Researcher: How does the starting minibinder sit on its target, an HPt domain-containing protein from Burkholderiales?

Target: MSTTDPAFLAFLEEQRADYHRSLPQRLEQIESLWGQVLNDEAPVQALASLERCAHSLAGSGATFGFAALGDAARGLELAVSPLLGARYTLTPAALSEVRRAVEALQRSLSGETGIQGV

Starting binder: SEEERLKQEILDIKYEILDYVTELIRKIKEKKPKEVLELFIKKNKKFIKAEKYSKDPKEIKQAALEYKKALKDYIKLI

Modeller: All structures and binding outcomes here are predicted, not measured. The binder's first helix supplies most of the interface. Its Tyr15 lies against target Arg26 and Leu57, its Leu18 against target Tyr19, Ser60 and Phe64, and its Thr22 against target Thr63. The second helix covers target Phe8 and Phe11.

Researcher: Is E38L an improvement on the starting design?

Modeller: No, it's predicted to be on par. Neither side chain at this second-helix position keeps contact with the target, so the start remains the working design.

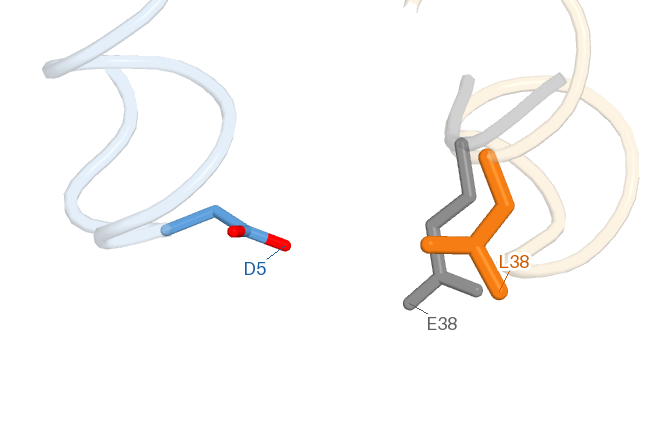
E38L with target Asp5, showing the old side chain in gray, the new in orange and the target in blue. Here and below, any dashes link polar atoms that lie close in one sampled model; a bond that most other predictions lack is treated as absent in the text.

Researcher: With Y15F and F40L, would the complex be more or less stable?

Modeller: About equally stable in the model, so neither is kept. Binder Phe15 retains tyrosine's packing and adds target Gln29, while binder Leu40 still meets target Phe11. Hydrophobic replacements seem tolerated in this pairing.

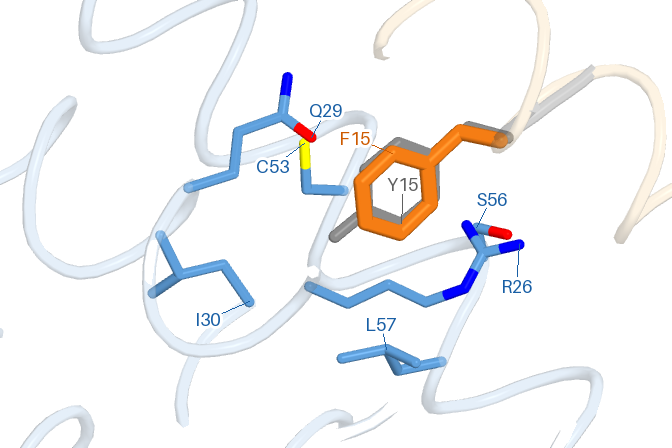
Y15F with target Arg26, Gln29, Cys53, Ser56 and Leu57.

Researcher: Would skipping L18F mean missing a better binder?

Modeller: Yes, predicted binding is far better, and this mutant becomes the working design. The ring keeps target Tyr19 and Phe64 and trades Ser60 for Asp18. Salt bridges also form from binder Asp12 to target Arg26 and binder Lys14 to target Asp18. Phenylalanine probably fills this aromatic patch better than leucine.

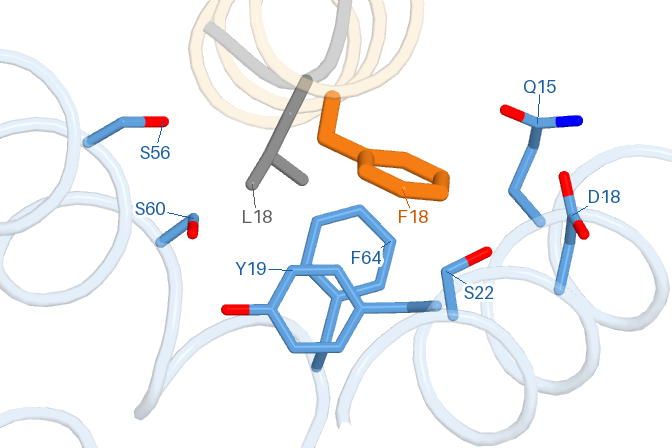
L18F with target Asp18, Tyr19, Ser60 and Phe64.

Researcher: Do Q8I and K14R improve on that?

Modeller: No, they're a large predicted step backward. In the first helix, Ile8 cannot make glutamine's hydrogen bond to target Gln29. Binder Arg14 keeps the salt bridge to target Asp18 but loses the hydrogen bond to Ser22. Either loss could matter.

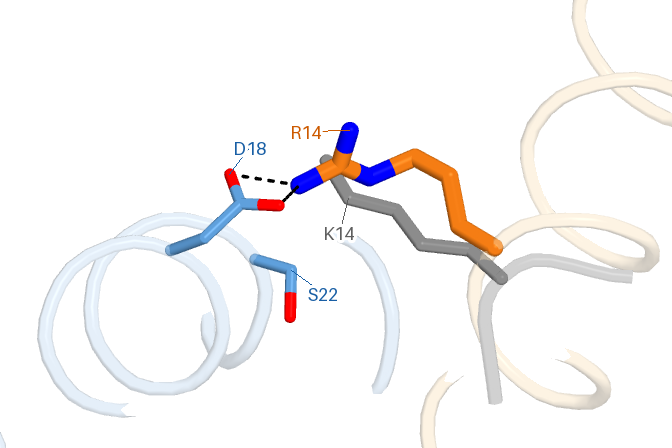
K14R with target Asp18 and Ser22.

Researcher: Would T22A make the complex more or less stable?

Modeller: Much less stable, by prediction. Alanine still touches target Thr63 and adds Ser60, but farther along the helix, binder Gln8 and Leu11 lose target Gln29, and binder Asp12 loses target Arg26. Those distant losses may outweigh the local gain in this design.

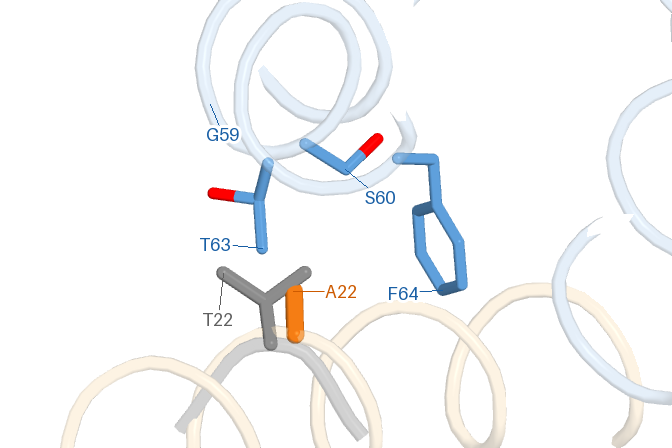
T22A with target Gly59, Ser60, Thr63 and Phe64.

Researcher: If I drop K31P, do I miss a better binder?

Modeller: Yes, it's expected to bind better, and it joins L18F in the working design. This binder loop's lysine only grazes target Met1, whereas proline rests against target Thr3. Proline restricts the backbone, which may also steady the loop.

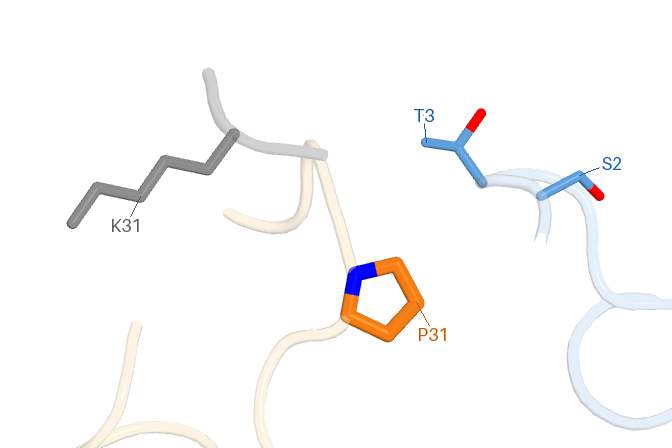
K31P with target Ser2 and Thr3, the old binder overlaid on the new pose.

Researcher: Is the mutant with F18W and I25W an improvement?

Modeller: No, it's predicted to be far worse. Binder Phe18 sits against target Asp18, Tyr19 and Phe64, and binder Ile25 against target Leu12, but the mutant cannot be placed reliably. The tryptophans may be too bulky, though there are no dependable contacts to show it.

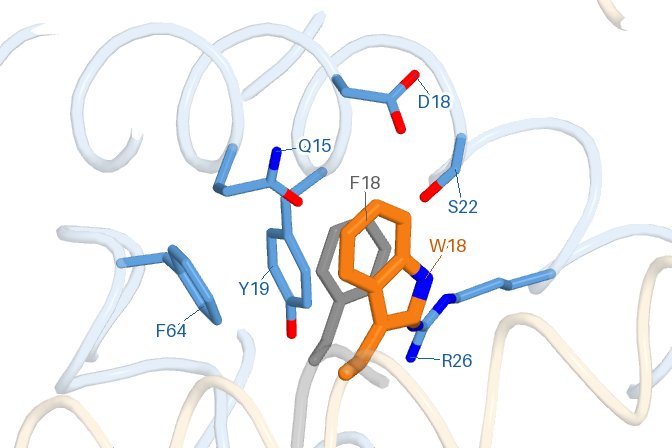
F18W with target Asp18, Tyr19 and Phe64.

Researcher: What would L11N with Y15D do to the complex's stability?

Modeller: Lower it sharply, in the model. Binder Leu11 lies along target Gln25, Arg26 and Gln29, while asparagine only brushes Gln25. Binder Asp15 gains a salt bridge to target Arg26 but gives up tyrosine's packing against Tyr19, Ser22 and Leu57. Losing so much nonpolar surface is a likely cause.

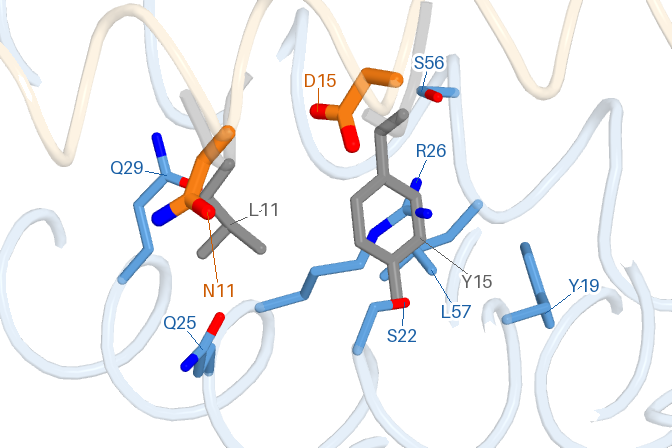
L11N and Y15D with target Tyr19, Gln25, Arg26, Gln29 and Leu57.

Researcher: Would leaving out I41F cost me a better binder?

Modeller: No, predicted binding falls steeply. In the second helix, phenylalanine keeps isoleucine's contacts with target Ala7 and Phe11 and adds Phe8, but binder Tyr15 loses its hydrogen bond to the backbone of target Ser22. The larger side chain may disturb the fit elsewhere.

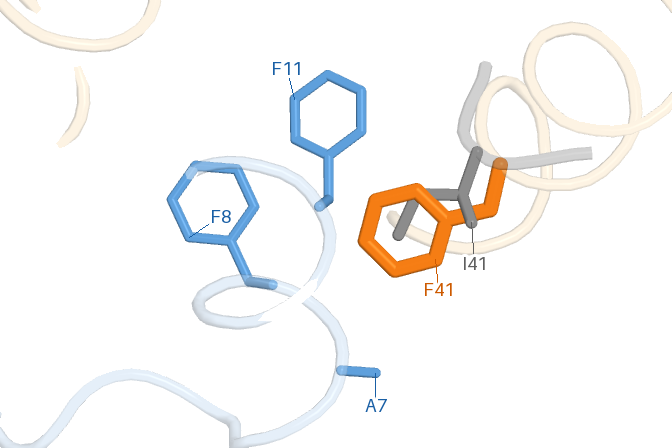
I41F with target Ala7, Phe8 and Phe11.

Researcher: Does Y15D alone improve on the working design?

Modeller: No, it's a predicted step backward. Aspartate pairs with target Arg26 and hydrogen-bonds to Ser56, but tyrosine's packing and its bonds to the target backbone at Ser22 and Leu23 disappear. Binder Asp12 also loses target Arg26, so the new salt bridge seems merely to replace an old one.

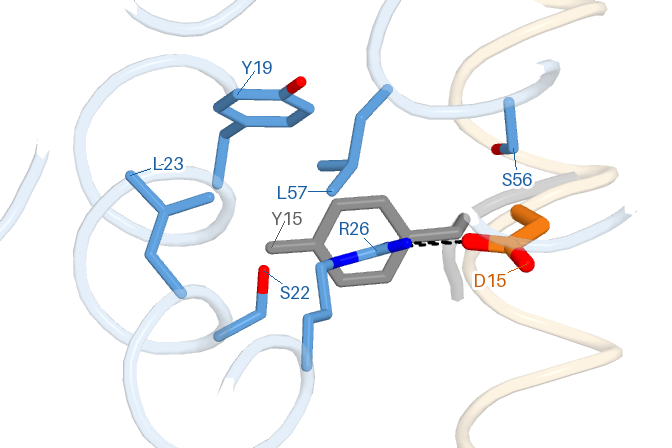
Y15D with target Ser22, Leu23, Arg26 and Ser56.

Researcher: Would the complex be more or less stable with I28L?

Modeller: Less stable, as computed. Both side chains reach from the binder's loop to target Phe8. They branch differently, but the contacts don't explain the decline.

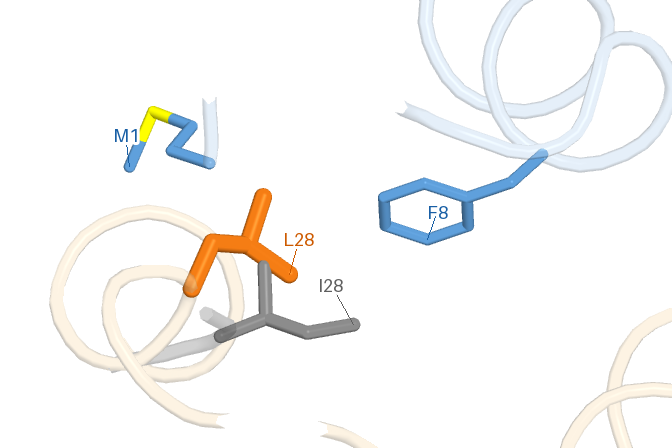
I28L with target Met1 and Phe8.

Researcher: Would I miss a better binder by dropping Y15Q?

Modeller: No, modelled binding declines. Glutamine stays against target Arg26 and hydrogen-bonds to Gln29, but no longer reaches Tyr19 or Leu57. A new polar contact again seems a poor exchange for a hydrophobic side chain.

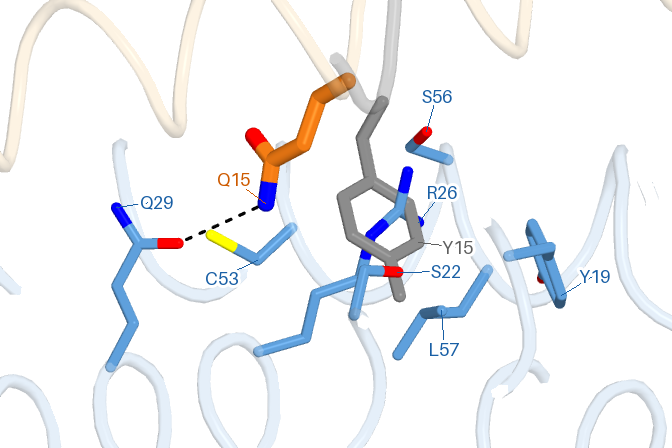
Y15Q with target Tyr19, Arg26, Gln29 and Leu57.

Researcher: Are K14R and Y15E together an improvement?

Modeller: No, predicted binding is worse. Binder Glu15 replaces tyrosine's packing with salt bridges to target Arg26 and Arg52. Binder Arg14 bonds to the backbone of target Asp18, without lysine's salt bridge, and binder Asp12 loses target Arg26 and Gln29. Neither substitution can be blamed separately.

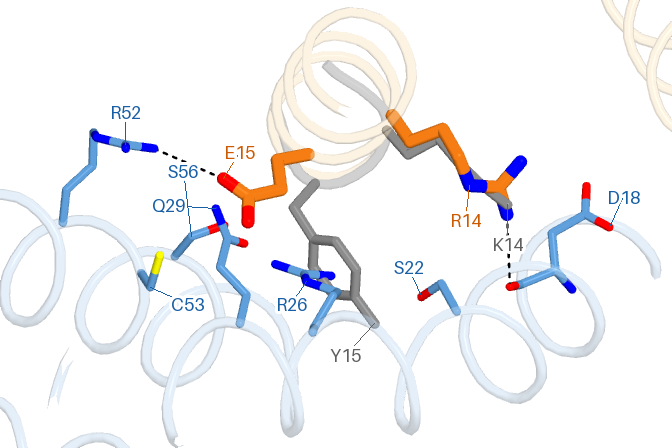
K14R and Y15E with target Asp18, Arg26 and Arg52.

Researcher: How stable would the complex be with Y15V and D19H?

Modeller: About as stable, by prediction, so the working design stands. Binder Val15 touches only target Arg26, and binder His19 lacks aspartate's hydrogen bond to target Ser56. The contacts don't explain the tie. Nonpolar character may suffice at position 15, or the substitutions may offset each other.

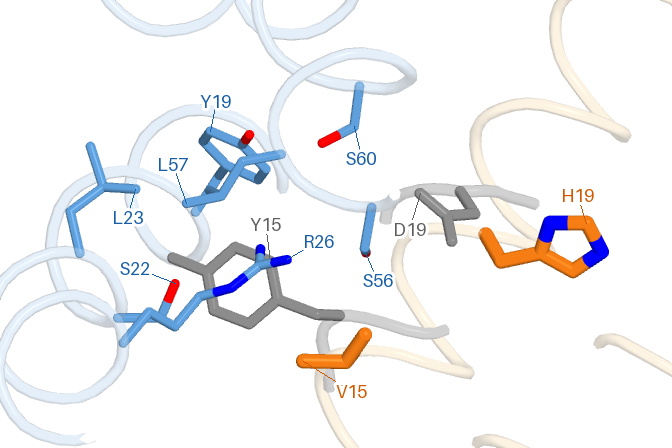
Y15V and D19H with target Tyr19, Arg26, Ser56 and Leu57.

Researcher: Would omitting F40D mean missing a better binder?

Modeller: No, expected binding is much weaker. Binder Phe40 lies against target Phe8 and Phe11, while aspartate scarcely reaches Phe11. A short, charged side chain probably suits these rings poorly, despite new hydrogen bonds from binder Asn44 to target Glu14 and Gln15.

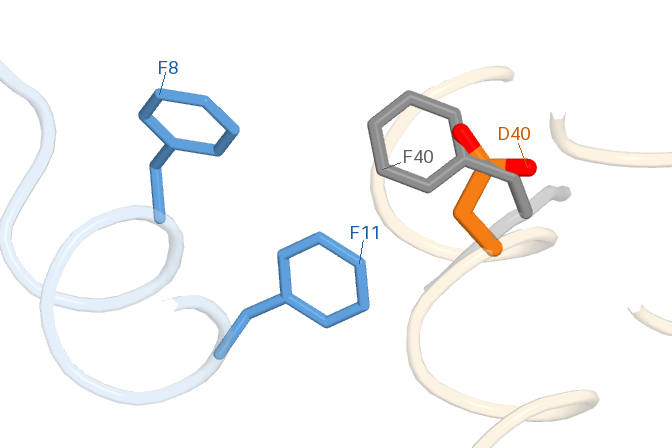
F40D with target Phe8 and Phe11.

Researcher: Does V21L with F40M beat the working design?

Modeller: No, it's a step backward in the model. Binder Leu21 adds target Phe11 to valine's contacts with Gln15 and Phe64, while binder Met40 keeps target Phe11 but loses Phe8. Binder Asp12 also parts from target Arg26 and Gln29. Either substitution could be responsible.

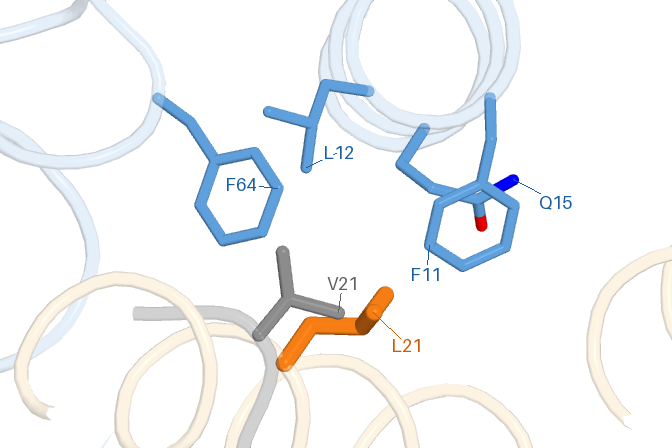
V21L with target Phe11, Leu12, Gln15 and Phe64.

Researcher: With T22A and K32P, would the complex be more or less stable?

Modeller: More stable, by prediction, and both are kept. Binder Pro32 meets target Phe8, where the loop's lysine has no lasting contact. Binder Ala22 adds target Ser60 and Phe64 to threonine's contact with Thr63. The pose shifts, and binder Arg26 hydrogen-bonds to target Thr63 and the Gly59 backbone, while binder Asp12 loses its partners. Since T22A alone fares much worse in the design without either proline, its effect may depend on the loop. K32P isn't isolated, so the credit belongs to the pair.

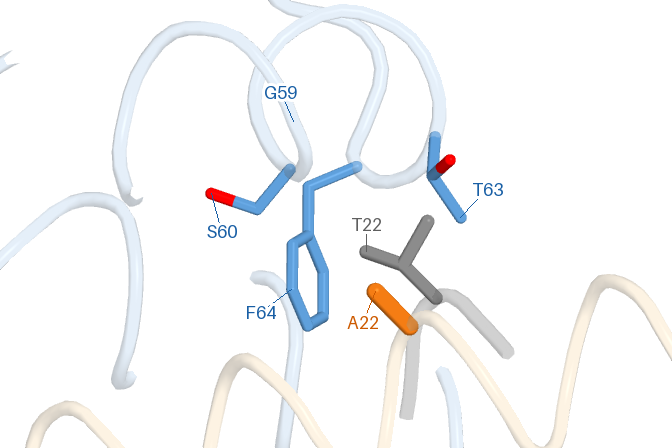
T22A with target Gly59, Ser60, Thr63 and Phe64.

Researcher: Which design is best overall?

Modeller: The one carrying L18F, T22A, K31P and K32P. It has a confidently modelled interface and is predicted to bind far better than the start.

Final binder: SEEERLKQEILDIKYEIFDYVAELIRKIKEPPPKEVLELFIKKNKKFIKAEKYSKDPKEIKQAALEYKKALKDYIKLI

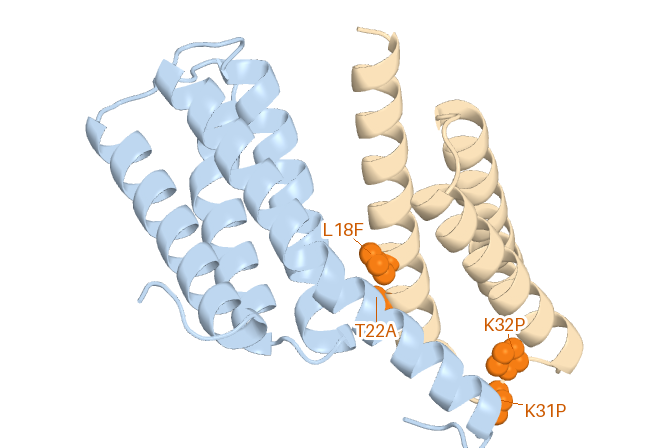
The final complex, with the target pale blue, the binder pale orange and side chains that differ from the start as orange spheres.

Researcher: What does this target want from a binder?

Modeller: The predictions favor well-fitted hydrophobic side chains over its aromatic residues. The clearest case is binder Phe18 against target Tyr19 and Phe64, supported by binder Val21 and Ile25. Around target Phe8 and Phe11, they favor binder Ile28, Leu37 and Phe40, with proline at 31, and proline at 32 paired with alanine at 22. Binder position 15, against target Arg26, does best with tyrosine or a nonpolar residue.

They disfavor aspartate or glutamine at binder position 15, aspartate at 40, leucine at 28, phenylalanine at 41, tryptophans at 18 and 25 together, and alanine at 22 on its own. Extra salt bridges and hydrogen bonds don't appear to repay the loss of hydrophobic packing.